# Side-chain changes in a minibinder against a WbuC cupin protein

The target is a cupin fold metalloprotein from Bacteroidales, annotated as a WbuC cupin domain-containing protein; the sequence may represent one domain of it. The site comprises its N-terminal helix, a nearby strand and the adjoining loops.

Target sequence: MKLDKQLFDLVAKLAAESPRLRMNYDLRDSEEEDGQRMLNVLLPGTKSAIHRHTDTSEVVVCIYGSAIERFYDDEGKETEMVVMTAGSKCPGVVVEQGRYHSLEATNETGVIFEAKAHKYHPIKTEDVLDK

Starting binder, 68 residues: MIKIKPMKLEMTVENSNQAFANQTKKLFKQFAKQLAEDTGLELISDKFYIEKLKNGDLRLILIAYYKE

Folding the sequences together gives this model.
């Protein structure tokens, strides 16, 4: 299976139908696989809540277009902003365990690859600072 | 009170790319689940089927049903 424009466009079509304006695509061999490896396709207007992962760190790499990762302190104040651009000097970031962050699109479609050691589960209310 | 709300997804793909058709089925089913989480609706069922068009392309269809 190729990670190519045809796949990105398919996922982007569904992202456009989603209230959140983004759509992930699970790359694991099964849902029982512990660990996360997925694409996340972001459309202009998508923005995640400020949240953290207390169990693992996360690797995020933009493979098409661009995307923005923002980091925050415990009071919700932005401390760092990274524009991840495919093929640039900074295509990605490591989100350290327990660090508050948010993900958002630029003015174009962005495709990121996300990986972490533990499989996805819904973020607990206590690990979300705001919307 | 139970309200049944249907949702339909469809896409046309080239017939030479059967692997992409299988990926589309997986993705449509993932979307149906994500939509339930995003809206608070319960996904009751979904059905996926493939129609072969005259030009040889494949029309992929998922119909999902939700309740409040």
């Amino acid at each position: 299976m190729k990670l190519d424009k045809q796949l990105f466009d398919l996922v982007a079509k569904l992202a456009a139908e989603s209230p959140r304006l983004r759509m992930n695509y699970d790359l694991r061999d099964s849902e029982e696989e512990d660990g996360q490896r997925m694409l996340n396709v972001l459309l202009p207007g998508t923005k995640s809540a400020i949240h953290r992962h207390t169990d693992t760190s996360e690797v995020v790499v933009c493979i098409y277009g661009s995307a923005i990762e923002r980091f925050y302190d415990d009071e919700g104040k932005e401390t760092e902003m990274v524009v991840m651009t495919a093929g640039s000097k900074c295509p990605g970031v490591v989100v350290e365990q327990g660090r508050y962050h948010s993900l958002e699109a630029t003015n174009e479609t962005g495709v990121i690859f996300e990986a972490k050691a533990h499989k996805y589960h819904p973020i607990k209310t206590e690990d979300v600072l705001d919307k | 009170m139970i309200k049944i709300k249907p949702m339909k997804l469809e896409m046309t793909v080239e017939n030479s790319n059967q692997a992409f058709a299988n990926q589309t089925k997986k993705l449509f089913k993932q979307f149906a689940k994500q939509l339930a989480e995003d809206t608070g609706l319960e996904l009751i069922s979904d059905k996926f089927y493939i129609e072969k068009l005259k030009n040889g392309d494949l029309r992929l269809i998922l119909i999902a049903y939700y309740k409040e």

The binder meets the site mainly through its first helix. It faces a nonpolar patch formed by target Leu10, Val11, Leu14, Met23 and Tyr25, bordered by polar residues such as Gln6, Ser18, Arg20 and Asp26. All structures and binding effects described here are computed, with none measured. Each mutant is built on and compared with the parent, meaning the best design up to that point.

## 1. p.Leu27Val

Next to the parent, the p.Leu27Val mutant is predicted to bind the target better. Binder position 27 lies on the helix, over the nonpolar patch, and valine keeps leucine's contacts with target Leu10, Val11, Leu14, Met23 and Tyr25. Binder Gln30 now also reaches target Tyr25 and Asp26, and binder Gln34 reaches Met23, although Gln34 loses its hydrogen bond to Ser18 and binder Leu35 draws away from Pro19. The shorter side chain may let the helix settle more snugly. This mutant becomes the parent.

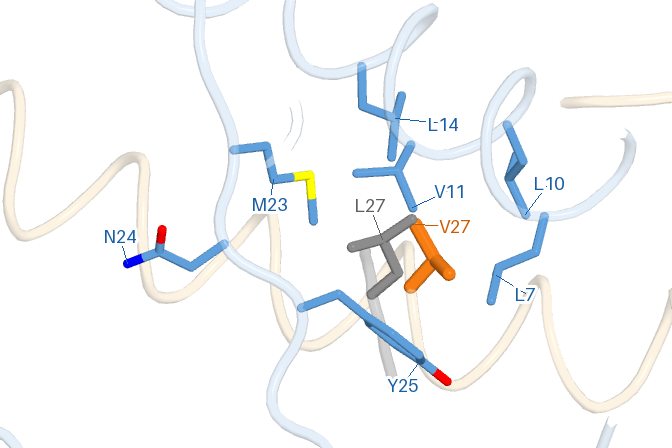
The p.Leu27Val change, old side chain in gray and new in orange, with target residues including Leu10, Val11, Leu14, Met23 and Tyr25 in blue. Throughout, dashed lines are the polar contacts of just the one model drawn; some don't hold up in repeat predictions, and the text doesn't count them.

## 2. p.Phe20Lys

The computed effect of p.Phe20Lys on binding is negative. In the parent, this helix phenylalanine rests against target Gln6 and Leu10, whereas lysine only grazes Gln6. Binder Gln23 also loses target Met1. Contacts gained by binder Met11 with target Lys13 and binder Leu35 with Pro19 do not compensate, probably because a flexible, charged chain covers Leu10 poorly.

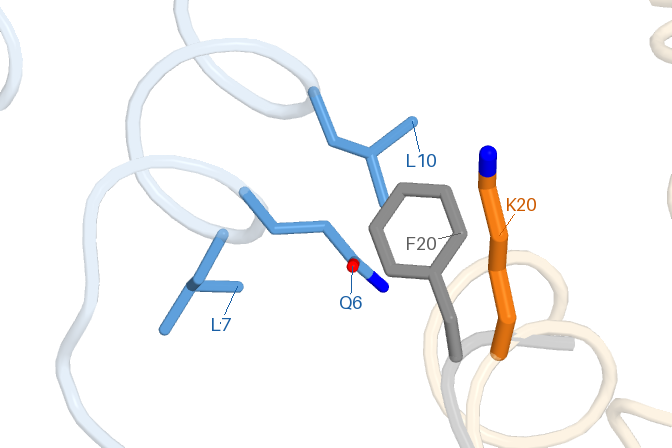
The p.Phe20Lys change with target Gln6, Leu7 and Leu10.

## 3. p.Phe31Asp and p.Leu35His

The binder carrying p.Phe31Asp and p.Leu35His falls far below the parent in predicted binding, and it cannot be placed reliably on the target. Binder Phe31 normally lies against target Leu14, Glu17, Ser18 and Met23, while Leu35, a helical turn later, just brushes Pro19. Replacing the ring with a carboxylate beside nonpolar residues and Glu17 is the likelier cause, but the changes are not separated.

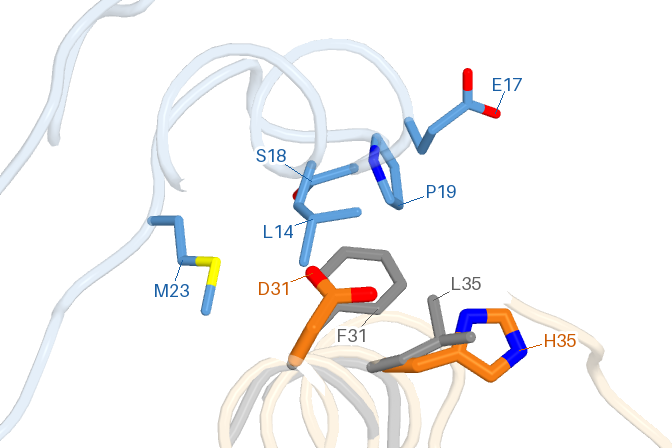
The p.Phe31Asp and p.Leu35His changes laid onto the parent's pose, with target Leu14, Glu17, Ser18, Pro19 and Met23.

## 4. p.Val27Tyr and p.Gln30Trp

Relative to the parent, the mutant with p.Val27Tyr and p.Gln30Trp is expected to bind far worse. No dependable binding mode emerges. In the parent, binder Val27 fits into the nonpolar patch, and Gln30 lies along target Tyr25 and hydrogen-bonds to the Asp26 backbone. Large rings on successive helical turns may hold the binder off the surface, though either could be responsible.

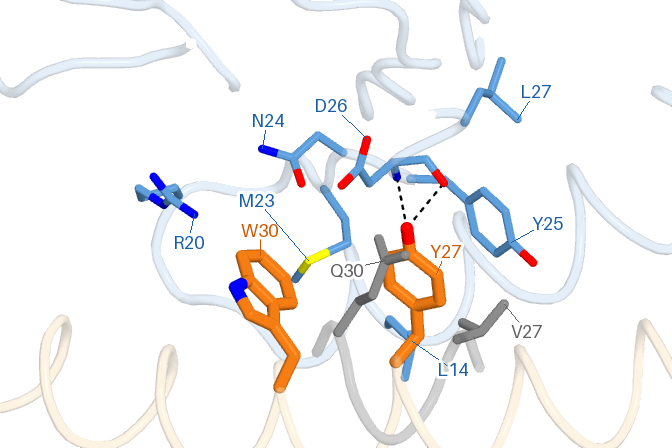
The p.Val27Tyr and p.Gln30Trp changes near target Leu14, Met23, Asn24, Tyr25 and Asp26.

## 5. p.Phe28Ile and p.Phe31Tyr

Computation gives p.Phe28Ile with p.Phe31Tyr an unfavorable outcome for binding. Binder Phe28 presses on target Leu14 from the helix, and isoleucine scarcely reaches it. Tyr31 keeps the contacts of Phe31 and adds a hydrogen bond to the target Glu17 backbone, while binder Met11 gains target Lys13. Thinner coverage of Leu14 is a plausible cause, although this pair alone cannot establish it.

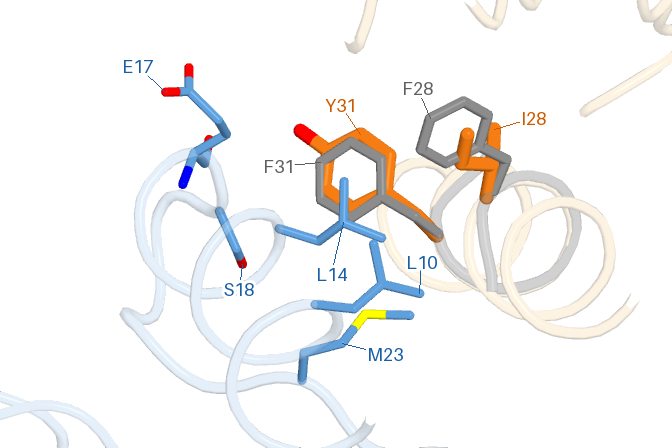
The p.Phe28Ile and p.Phe31Tyr changes with target Leu10, Leu14, Glu17, Ser18 and Met23.

## 6. p.Glu10Ser and p.Phe31Gln

With p.Glu10Ser and p.Phe31Gln, the binder greatly underperforms the parent in predicted binding. Its position on the target becomes uncertain. Binder Glu10, on the first strand, has only a glancing contact with target Lys13, so suspicion falls mainly on position 31, where a polar amide replaces the ring covering target Leu14 and Met23.

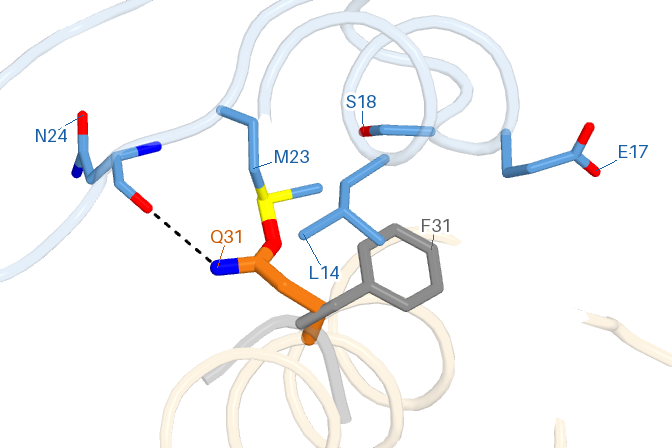
The p.Phe31Gln change with target Leu14, Glu17, Ser18, Met23 and Asn24.

## 7. p.Phe31Tyr

Beside the parent, the p.Phe31Tyr mutant is predicted to bind about equally well. The ring stays against target Leu14, Ser18 and Met23, and a backbone hydrogen bond replaces the packing against Glu17. Binder Lys26 also gains a hydrogen bond to the target Asp26 backbone. These bonds bring no clear advantage, and the parent is retained. Since tyrosine alone is tolerated, the loss in mutant 5 points to p.Phe28Ile, at least in that combination.

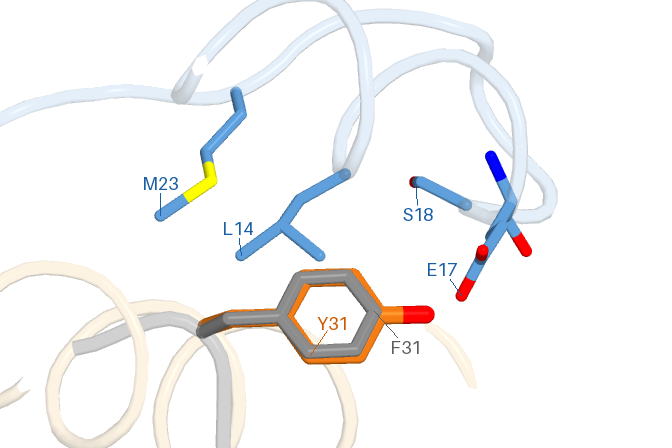
The p.Phe31Tyr change with target Leu14, Glu17, Ser18 and Met23.

## 8. p.Phe31Arg

The modelled outcome of p.Phe31Arg is strongly negative for binding, and the complex has no trustworthy arrangement. Arginine might in principle pair with target Glu17, but it puts a charge where the phenyl ring covers Leu14 and Met23. This single change suggests that the aromatic packing is an anchor for the interface.

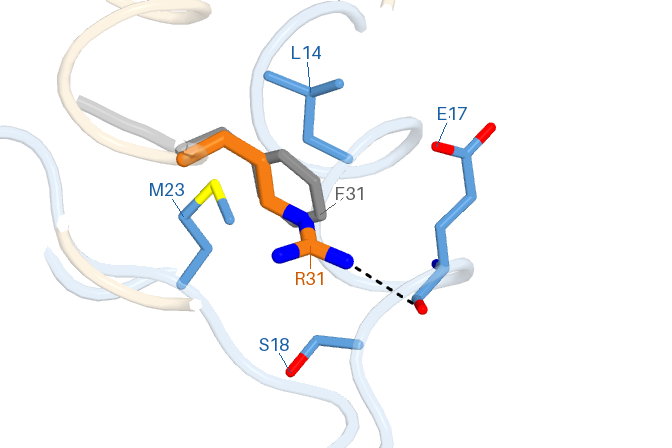
The p.Phe31Arg change with target Leu14, Glu17, Ser18 and Met23.

## 9. p.Phe31Met and p.Asp38Trp

Carrying p.Phe31Met and p.Asp38Trp, the binder trails the parent by a wide margin in computed binding. The model finds no convincing placement. Methionine is nonpolar but lacks the flat face of Phe31. Further along the helix, tryptophan removes the carboxylate with which binder Asp38 hydrogen-bonds to target Ser18 and forms a salt bridge with Arg20. Either change could explain the loss.

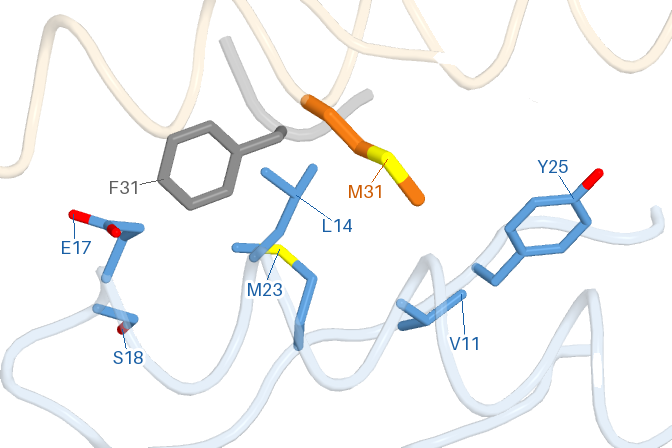
The p.Phe31Met change near target Leu14, Glu17, Ser18, Met23 and Tyr25.

## 10. p.Gln34Met and p.Asp38Arg

Against the parent, the mutant with p.Gln34Met and p.Asp38Arg is predicted to bind much more weakly. Its docking is unresolved. Binder Gln34 ordinarily touches target Met23 and hydrogen-bonds to the backbone of Arg22 and Asn24, bonds that a methionine side chain cannot replace. Arginine at 38 would also face the like charge of target Arg20. Both effects are plausible, and neither is isolated.

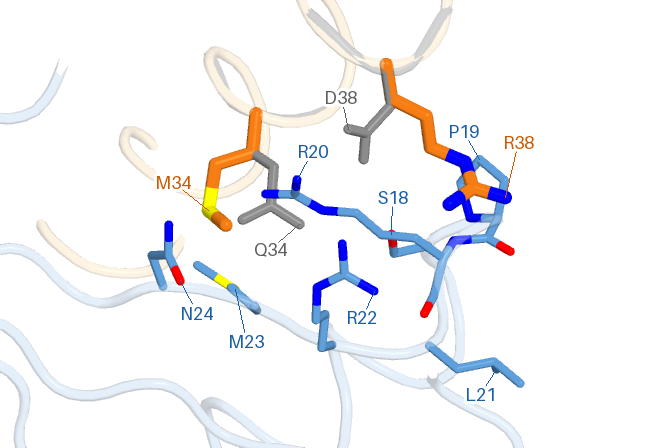
The p.Gln34Met and p.Asp38Arg changes laid onto the parent's pose, with target Ser18, Arg20, Arg22, Met23 and Asn24.

## 11. p.Val27Glu

The calculated effect of p.Val27Glu on binding is severely negative, leaving no credible bound geometry. Binder Val27 is surrounded by target Leu10, Val11, Leu14, Met23 and Tyr25. A glutamate there would have to shed water without a compensating positive charge, which probably accounts for the result.

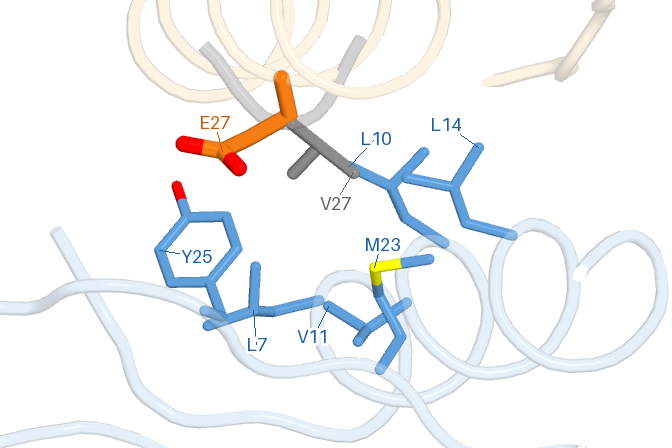
The p.Val27Glu change with target Leu10, Val11, Leu14, Met23 and Tyr25.

## 12. p.Asp38Gln

The binder bearing p.Asp38Gln roughly matches the parent in predicted binding. Glutamine gives up the salt bridge but still lies against target Arg20 and hydrogen-bonds to Ser18. Binder Gln34 gains a hydrogen bond to target Asn24 while losing its bond to the Arg22 backbone and its contact with Met23. The charge at 38 thus appears dispensable when a polar group remains. The parent is unchanged.

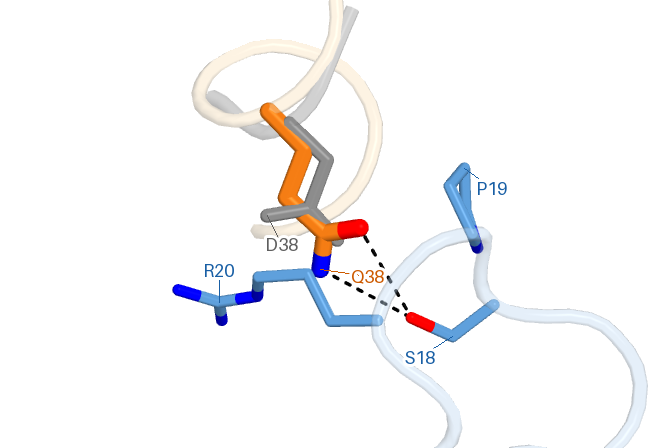
The p.Asp38Gln change with target Ser18, Pro19 and Arg20.

## 13. p.Gln30Tyr

Compared with the parent, the p.Gln30Tyr mutant is expected to bind about as well. Tyrosine lies along target Asn24, Tyr25 and Asp26, exchanging the hydrogen bond to the Asp26 backbone for one to Asn24, to which binder Gln34 also gains a bond. However, binder Lys26 loses target Tyr25, and binder Val27 loses Val11 and Leu14. Gains along the strand may offset losses in the patch, and the change is not kept.

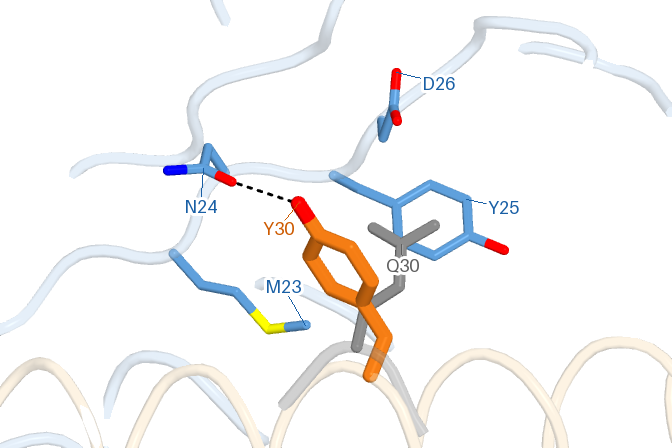
The p.Gln30Tyr change with target Met23, Asn24, Tyr25 and Asp26.

## 14. p.Phe20Glu

For p.Phe20Glu, the computed outcome is weaker binding. Like lysine, glutamate leaves target Leu10 and makes only faint contact with Gln6. Binder Gln23 loses target Met1, and binder Gln30 loses its packing against Asp26. Because opposite charges both fare worse, the missing nonpolar ring is a better explanation than the sign of the charge.

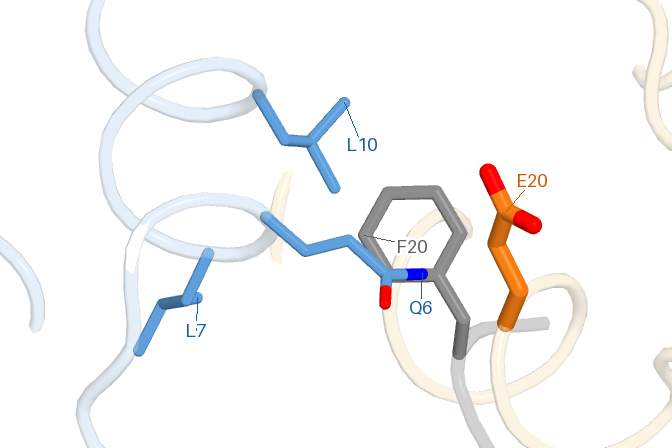
The p.Phe20Glu change with target Gln6, Leu7 and Leu10.

## 15. p.Gln30Arg and p.Asp38Glu

A binder with p.Gln30Arg and p.Asp38Glu falls well short of the parent in modelled binding and has no well-defined place on the target. Arginine replaces the neutral amide beside target Tyr25 and Asp26, while glutamate lengthens the acidic side chain beside Ser18 and Arg20. Each position has tolerated another residue, and the contacts do not explain so large a loss.

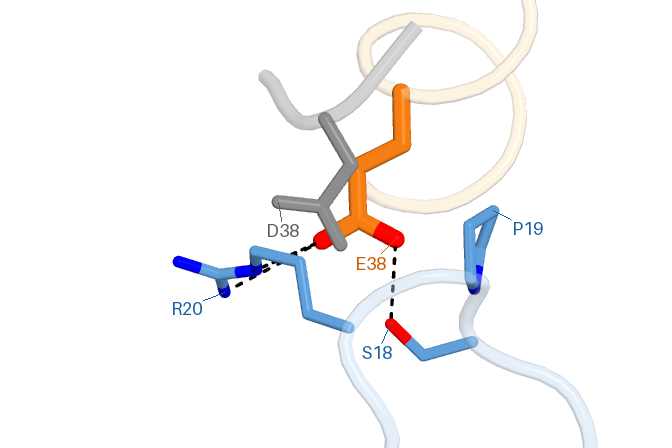
The p.Asp38Glu change with target Ser18, Pro19 and Arg20.

## 16. p.Phe20Tyr and p.Leu35Glu

Next to the parent, the mutant with p.Phe20Tyr and p.Leu35Glu is predicted to bind far worse. Tyr20 keeps target Gln6 but loses Leu10. Glu35 makes no lasting target contact, where leucine skims Pro19, and binder Asp38 loses its hydrogen bond to Ser18. Uncovering Leu10 echoes the other changes at position 20, although the new charge at 35 may contribute as well.

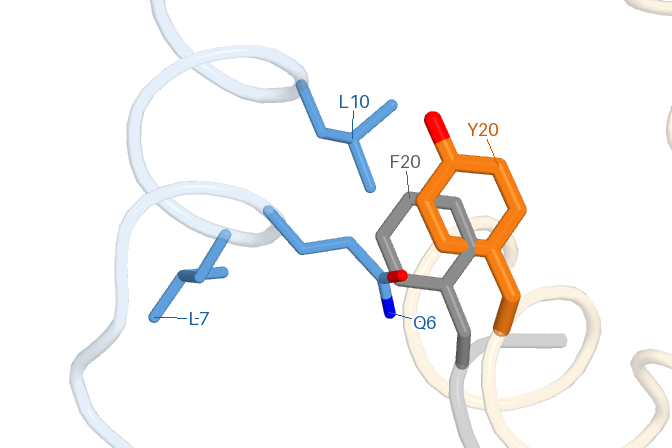
The p.Phe20Tyr change with target Gln6, Leu7 and Leu10.

## 17. p.Gln23Asp and p.Thr24Val

The computed outcome of p.Gln23Asp with p.Thr24Val is strongly positive for binding. Both helix positions keep their partners: Asp23 contacts target Met1, and Val24 contacts Leu10. Binder Met11 loses target Leu10 and binder Val27 loses Leu14, so the contacts do not explain the gain. Valine swaps threonine's hydroxyl for a methyl group, which may suit Leu10, and aspartate may complement the positive charge near the target's N terminus. Neither change is tested alone, and both are carried forward.

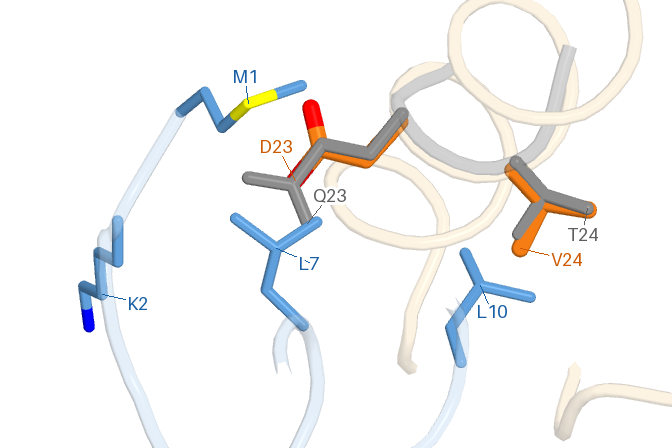
The p.Gln23Asp and p.Thr24Val changes with target Met1, Lys2, Leu7 and Leu10.

## Final design and what the target favors

Mutant 17 is the best design overall, combining p.Gln23Asp, p.Thr24Val and p.Leu27Val. Its interface is modelled with confidence, and it is predicted to bind far better than the starting binder.

Final sequence: MIKIKPMKLEMTVENSNQAFANDVKKVFKQFAKQLAEDTGLELISDKFYIEKLKNGDLRLILIAYYKE

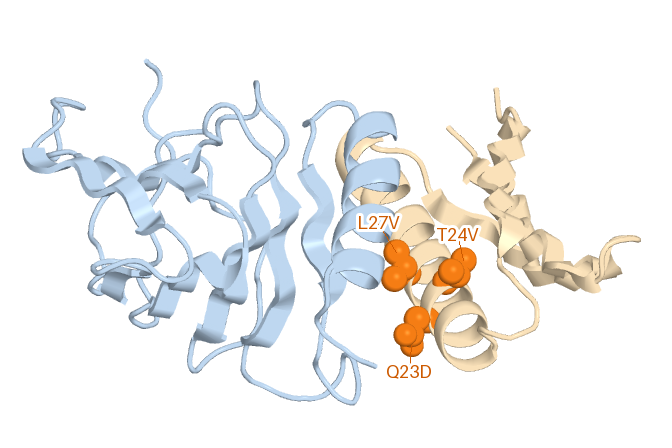
The final complex, with the target in pale blue, the binder in pale orange and side chains that differ from the start as orange spheres.

The predictions favor a helix that covers target Leu10, Val11, Leu14, Met23 and Tyr25 with closely fitting nonpolar side chains. Binder position 27 does best with compact valine, and position 31 with an aromatic ring, either phenylalanine or tyrosine. Phenylalanine is preferred at 20, over Leu10, and probably at 28, over Leu14. Asp23 and Val24 are favored as a pair.

Along the target's strand and loop, the predictions favor side chains able to hydrogen-bond: glutamine or tyrosine at binder position 30, and aspartate or glutamine at 38. Gln34 is worth keeping for its bonds to the target backbone, though it is never changed alone. Extra hydrogen bonds do not by themselves improve predicted binding. The clearest thing to avoid is a charge at 20, 27 or 31, with weaker evidence against large rings at both 27 and 30, or tryptophan or arginine at 38.